# Substitutions in a nanobody against catechol 2,3-dioxygenase

The surface that this nanobody covered on bacterial catechol 2,3-dioxygenase was largely helical, with charged and polar side chains among small or hydrophobic ones and loops at the edges. All structures and binding outcomes here were computed, not measured.

Target: MITLHHTHLMATDIDATIAFWRNGFDAEVVYDTEFAGARNVFLRIGTGRIHLYDQPPKTMGQGTVHHIGIQTDELDALVRHLRQLGVSVTDIRRHPTADYAMAEGPDHLLIELFHPHTVPPELRDYFS

Starting nanobody: QVQLVESGGGLVQPGGSLRLSCAASGIDFSIATVGWYRQAPGKQRELVARSLASISTKYADSVKGRFTISRDNDKSTVYLQMNSLKPEDTAVYYCNISLYNNRRGLVVDSWGQGTQVTVSS

Predicted structure:
Amino acid sequence: MITLHHTHLMATDIDATIAFWRNGFDAEVVYDTEFAGARNVFLRIGTGRIHLYDQPPKTMGQGTVHHIGIQTDELDALVRHLRQLGVSVTDIRRHPTADYAMAEGPDHLLIELFHPHTVPPELRDYFS
Amino acid sequence: QVQLVESGGGLVQPGGSLRLSCAASGIDFSIATVGWYRQAPGKQRELVARSLASISTKYADSVKGRFTISRDNDKSTVYLQMNSLKPEDTAVYYCNISLYNNRRGLVVDSWGQGTQVTVSS
């Protein structure tokens, strides 16, 4: 069996990055240890996983990864909450099948916040 | 400086109820993540319930349906209503408040001193 297990992020300030995910997205710290001379932290967000390593990224806001997608059924409330935390979030774009906004996380990480509200029947399991 | 004052613990018989309170000062409570944790003798501290502002609430499986977290933003107070208490709920209960504010460079993670809950016949 092969599965996509996690995304691994570098962190210029790992404590601030942990606080961002915990307070913005209700992330749970499931492991916090040292690996190869720096902190190595595992977060869980729903069924998703983000790992953090306490070293600055080589480049910021660039690369093959364009963004990380966060699905929510409470998009308007999440956008308001993130803005209250001082996170930069675009206006919500509303489409017939889904709504989305883009947020900027630590180290210029681009995050898509999306709510699929009207999906074809064949995709309901994919977005559940 | 963030200060947390917990109250409402005590001795109760199995099947009884208690309501814990945690009053906060020195923090923007309405946007903070607030929660209750507990630690029994010889065990690790564990999450009991957590409230992310007004958007989500999370409970440990062992307390679902018996415990309810709530918050009163006007009084900067988080509550834990504990019903149908069992001997295994015996622990020191701690409130936790955390806050991230990117614009101010603010990171807060503060703990109360704890309140004892004892469930014994």

Numbering runs sequentially along each chain, without an antibody scheme. Initially, the binder's CDR2 lay against target D26, A77 and H81, while CDR3 reached from A16 and N23 across to L85 and G86. Each trial altered the working design, meaning the best so far.

## Trial 1: R50N and I55D

Our model suggested that R50N and I55D, both in CDR2, severely hindered recognition of the target. R50 had formed a salt bridge with target D26, and I55 had rested on A77 and H81. The variant had no reliable pose, but losing a charge pair and putting a carboxylate on a nonpolar patch could both be costly.

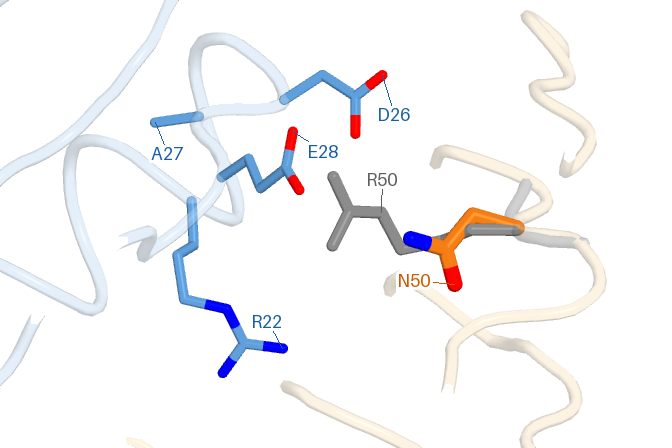
R50N overlaid on the earlier pose near target R22 and D26, with the old side chain gray, the new one orange and target residues blue. Dashes in these pictures mark polar contacts in a single prediction; some don't hold up in repeat predictions, and the text doesn't count them.

## Trial 2: Y100D and R103W

Y100D and R103W in CDR3 produced much looser predicted binding. Y100 had covered target A19, F20 and N23, while R103 had hydrogen-bonded to the backbone of R83. The model could not place this variant confidently. Aspartate would be a poor substitute for an aromatic ring on that largely hydrophobic surface, though either change could be responsible.

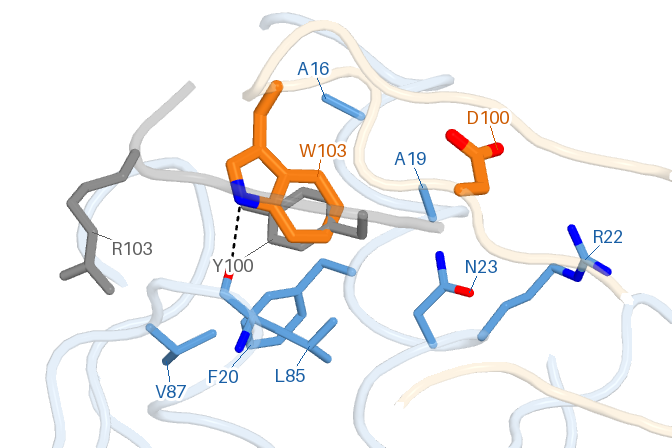
Y100D and R103W, shown with target A19, F20, N23 and L85.

## Trial 3: A53P and I55L

The model suggested that A53P and I55L in CDR2 left affinity higher than before. A53 had only grazed target H81, whereas proline packed against it. L55 kept isoleucine's contacts with A77 and H81 and added E74 and L78, while binder S56 gained hydrogen bonds to E74. A snugger CDR2 apparently outweighed some contacts lost elsewhere, and both substitutions entered the working design.

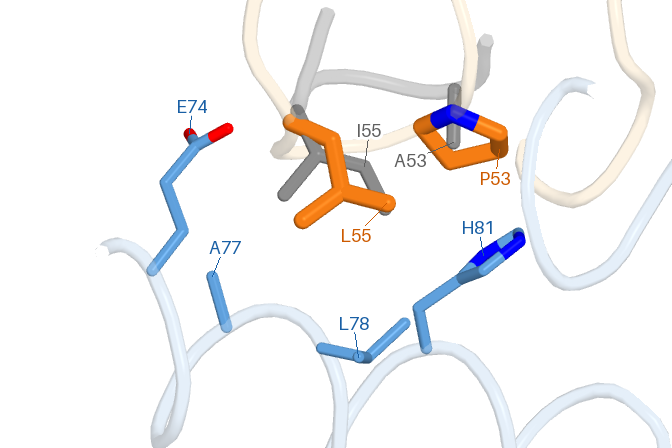
A53P and I55L beside target E74, A77, L78 and H81.

## Trial 4: T33N and L55N

Introduced together, T33N in CDR1 and L55N in CDR2 were a predicted setback for binding. N33 preserved threonine's hydrogen bond to target N23, but N55 gave up leucine's hold around A77 and L78, and the pose shifted. Asparagine is close to leucine in size, so its polarity was a plausible problem.

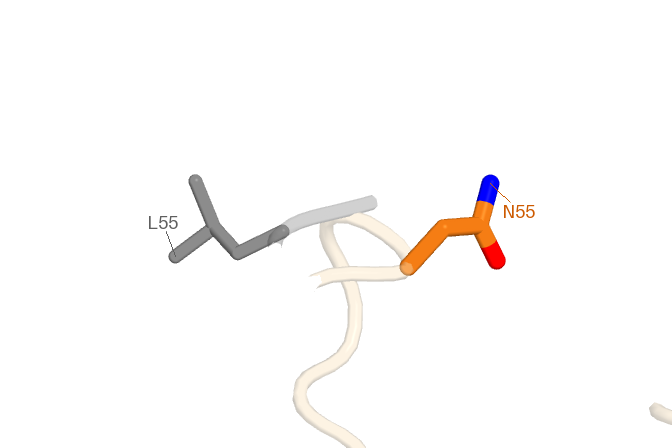
L55N with the old binder overlaid on the new pose, where no target residue is near enough to draw.

## Trial 5: P53N and S56K

Upon P53N and S56K in CDR2, the modelled complex formed less readily. N53 stayed against target H81, as proline had, and added hydrogen bonds to H81 and Q84. K56, however, lost serine's bonds to E74 and merely brushed D26. Even with acidic residues nearby, lysine found no salt bridge.

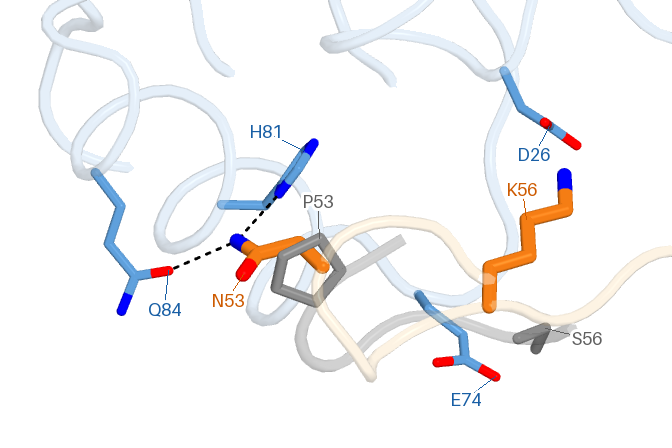
P53N and S56K among target D26, E74, H81 and Q84.

## Trial 6: S56L and L99I

Our model suggested that S56L in CDR2 and L99I in CDR3 hindered recognition. Position 99 remained on the fringe near target N23. L56, lacking serine's hydroxyl, lost the bonds to E74, and packing by binder P53 and L55 receded too. Serine may therefore have helped seat its neighbors.

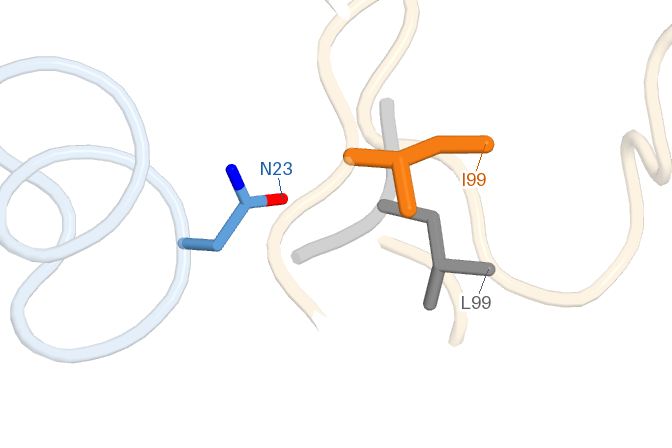
L99I next to target N23.

## Trial 7: L55W and R103S

Compared with the working design, L55W and R103S gave far looser predicted binding. W55 hydrogen-bonded to target E74 but lost leucine's contact with H81, and binder S56 let go of E74. In CDR3, S103 scarcely reached G86, where arginine had packed. Too much bulk at one site and too little at the other may have combined.

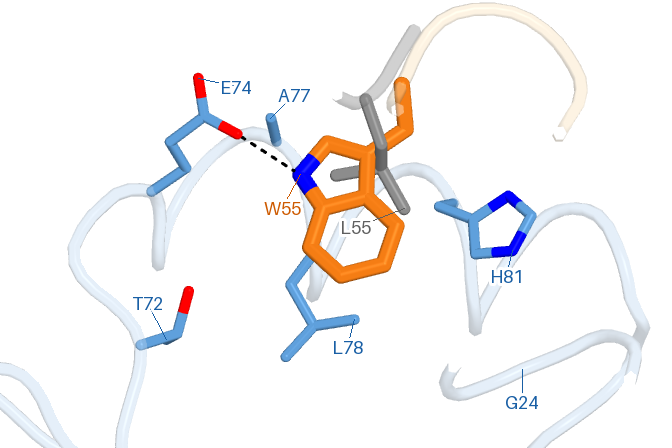
L55W with target E74, A77, L78 and H81.

## Trial 8: L99K and Y100L

The model put affinity much lower after L99K and Y100L in CDR3. L99 had hardly met the target, but Y100 had spanned A19, F20, N23 and L85. No dependable pose emerged. Leucine may be too small to bridge those helices, although the new lysine's charge could also have mattered.

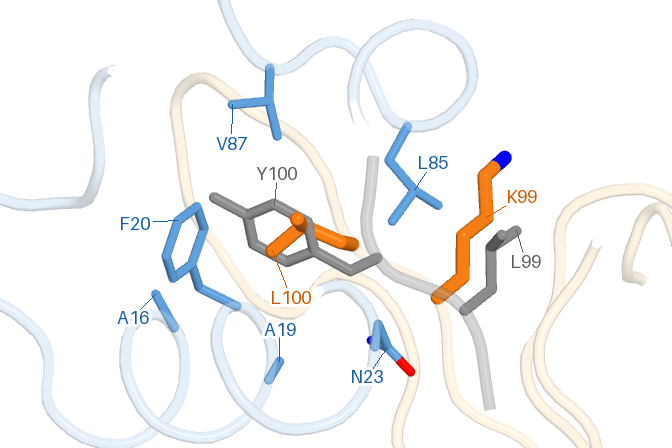
L99K and Y100L near target A19, F20, N23 and L85.

## Trial 9: L55I and S98G

L55I in CDR2 and S98G in CDR3 were a predicted improvement for binding. I55 retained target A77, L78 and H81 but lost E74, and G98 surrendered serine's hydrogen bond to N23. These contacts did not explain the gain, though glycine may have let CDR3 settle more comfortably. The working design now carried P53, I55 and G98.

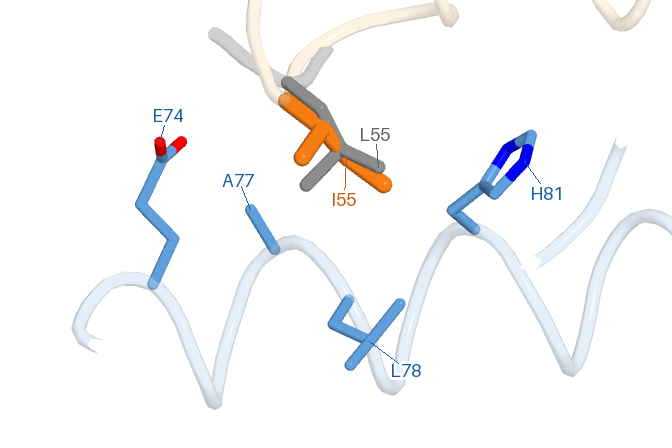
L55I facing target E74, A77, L78 and H81.

## Trial 10: R50I and L52K

With R50I and L52K in CDR2, the complex was predicted to form far less readily. R50 had paired with target D26 and, despite their like charges, lain against R22 and bonded to its backbone. L52 had packed on D26. Moving the positive charge along the loop apparently could not replace this arrangement, and the pose became uncertain.

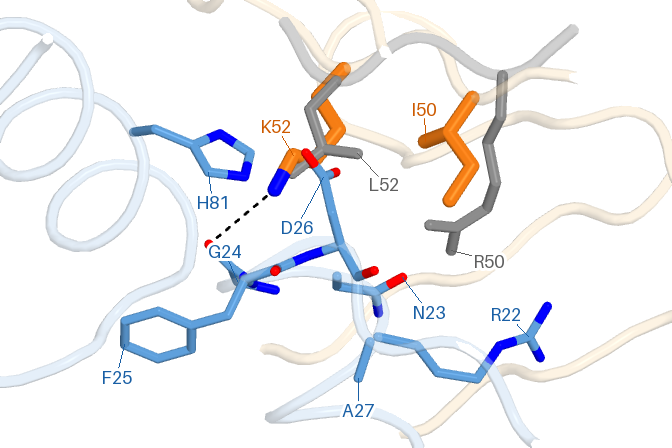
R50I and L52K around target R22, N23 and D26.

## Trial 11: T33N and I55K

Our model suggested that T33N and I55K greatly hindered recognition. T33 had hydrogen-bonded to target N23, and I55 had sat on A77, L78 and H81. No trustworthy pose was found. Since N33 had kept its bond in trial 4, a charge on the hydrophobic patch was the likelier culprit.

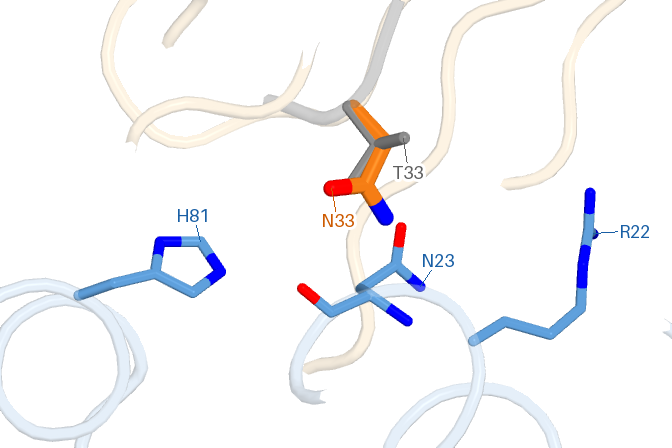
T33N overlaid on the earlier pose beside target R22, N23 and H81.

## Trial 12: I55L and V107S

I55L in CDR2 and V107S in CDR3 produced tighter predicted binding. Leucine regained target E74, while S107 only skimmed D15, A16 and A19, where valine had packed on the alanines. Serine may suit this edge near an aspartate, but the credit could not be divided. The working design became P53, L55, G98 and S107.

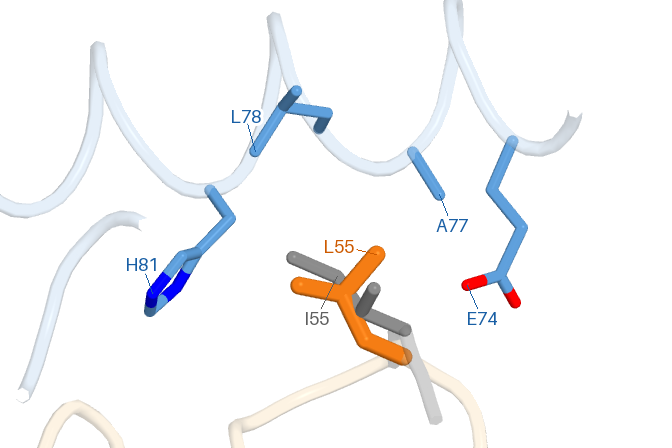
I55L alongside target E74, A77, L78 and H81.

## Trial 13: L52N and R103Y

The model suggested that L52N and R103Y left affinity far lower. Y103 preserved arginine's hydrogen bond to the backbone of target R83. N52 bonded to the backbone of N23 but lost leucine's contact with H81, and binder L55 slipped off E74 and A77. The new bond seemingly could not repay the disturbed CDR2 packing.

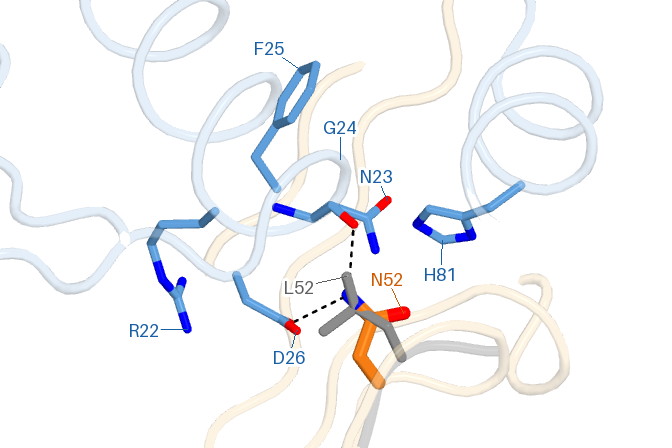
L52N amid target N23, D26 and H81.

## Trial 14: L52R and S107A

L52R and S107A were a major predicted setback. A107 remained as peripheral as serine. R52 hydrogen-bonded to the backbone of target G24 and stayed on D26 without forming a salt bridge, but lost N23 and H81. This pointed again to the value of leucine's fit.

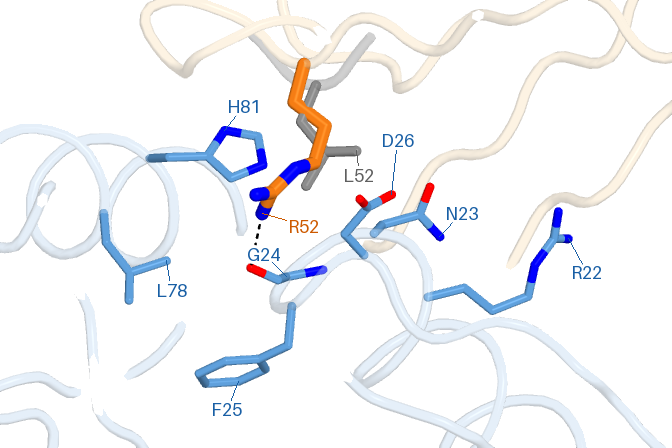
L52R with target N23, G24, D26 and H81.

## Trial 15: L52W and S107W

Upon L52W and S107W, the computed complex formed much less readily. W52 exchanged target N23 for F25, and W107 packed on D15, A16 and A19, which serine had only skimmed. Meanwhile, binder T33 lost its bond to N23 and P53 left H81, suggesting that the large rings displaced their neighbors.

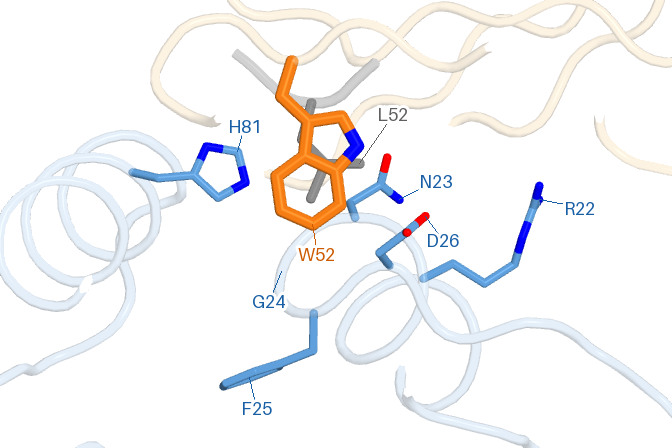
L52W near target N23, F25, D26 and H81.

## Trial 16: N96Q and N102I

Our model suggested that N96Q and N102I in CDR3 strongly hindered recognition. The longer Q96 lost asparagine's hydrogen bond to target R22. I102 kept the backbone pairing with L85 but lost the side-chain bond to G86, and binder R103 released R83. Both sites seemed to depend on a precisely placed amide.

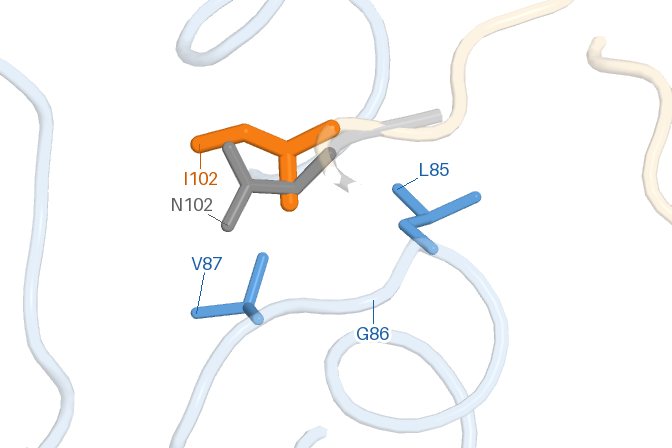
N102I beside target L85, G86 and V87.

## Trial 17: P53A and L55I

Against the working design, P53A and L55I gave much looser predicted binding. A53 fell back from target H81, and both I55 and binder S56 lost E74. Isoleucine had been accepted alongside proline in trial 9, so proline's packing or rigidity was probably the greater loss.

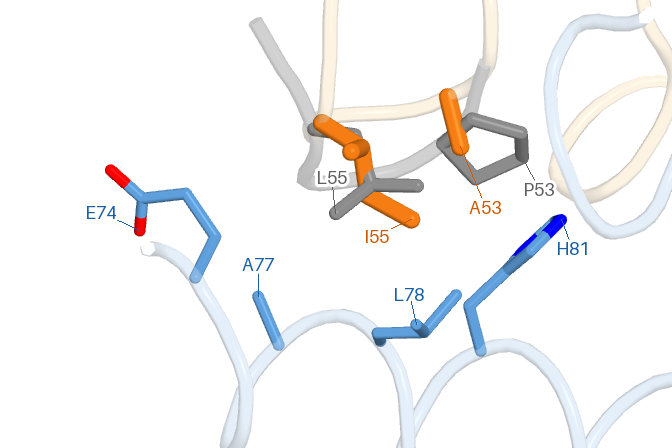
P53A and L55I next to target E74, A77, L78 and H81.

## Trial 18: L55Y and N102D

The model placed affinity far lower after L55Y and N102D. Of leucine's target contacts, Y55 retained only L78. D102 still paired with the L85 backbone but lost the hydrogen bond to G86, plausibly because aspartate cannot donate one as asparagine does. Binder R103 again released R83.

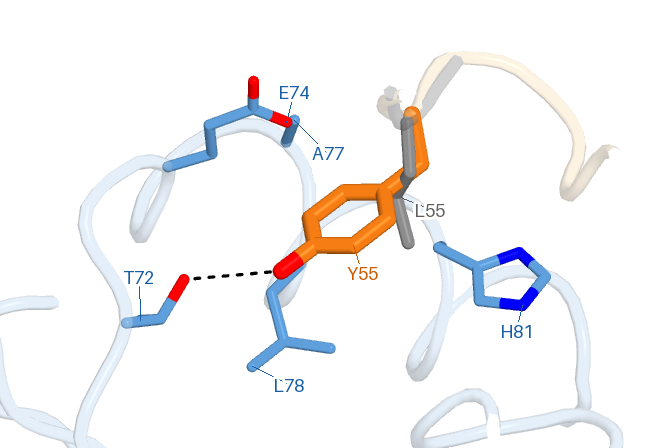
L55Y among target E74, A77, L78 and H81.

## What this target wants from a binder

The best design came from trial 12 and carried A53P, I55L, S98G and V107S. Its interface was modelled with confidence, and its predicted binding was far better than the start's.

Final nanobody: QVQLVESGGGLVQPGGSLRLSCAASGIDFSIATVGWYRQAPGKQRELVARSLPSLSTKYADSVKGRFTISRDNDKSTVYLQMNSLKPEDTAVYYCNIGLYNNRRGLSVDSWGQGTQVTVSS

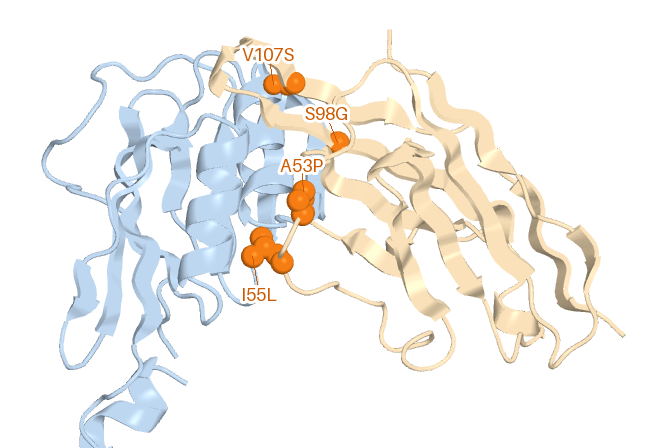
The final complex, with the target pale blue, the binder pale orange and side chains changed from the start as orange spheres.

Substitutions always came in pairs, so preferences at single positions remain inferences. In CDR2, the predictions favored compact nonpolar packing: L52 between target N23, D26 and H81, P53 against H81, and leucine or isoleucine at 55 over A77 and L78. Beside these, binder R50 supplied a positive charge for target D26, and S56 a small hydrogen-bonding partner for E74.

In CDR3, they favored aromatic Y100 across target A19, F20, N23 and L85, short amides at 96 and 102 for R22 and G86, and R103 reaching the R83 backbone. Small residues suited binder positions 98 and 107. Binder T33 also bonded to target N23, and Y37 and D109 to R22, though those last two were never varied.

The predictions argued against polar, charged or aromatic replacements at binder positions 52 and 55, and against giving up R50, S56 or Y100. New hydrogen bonds or extra bulk generally did not pay when they unseated the existing packing.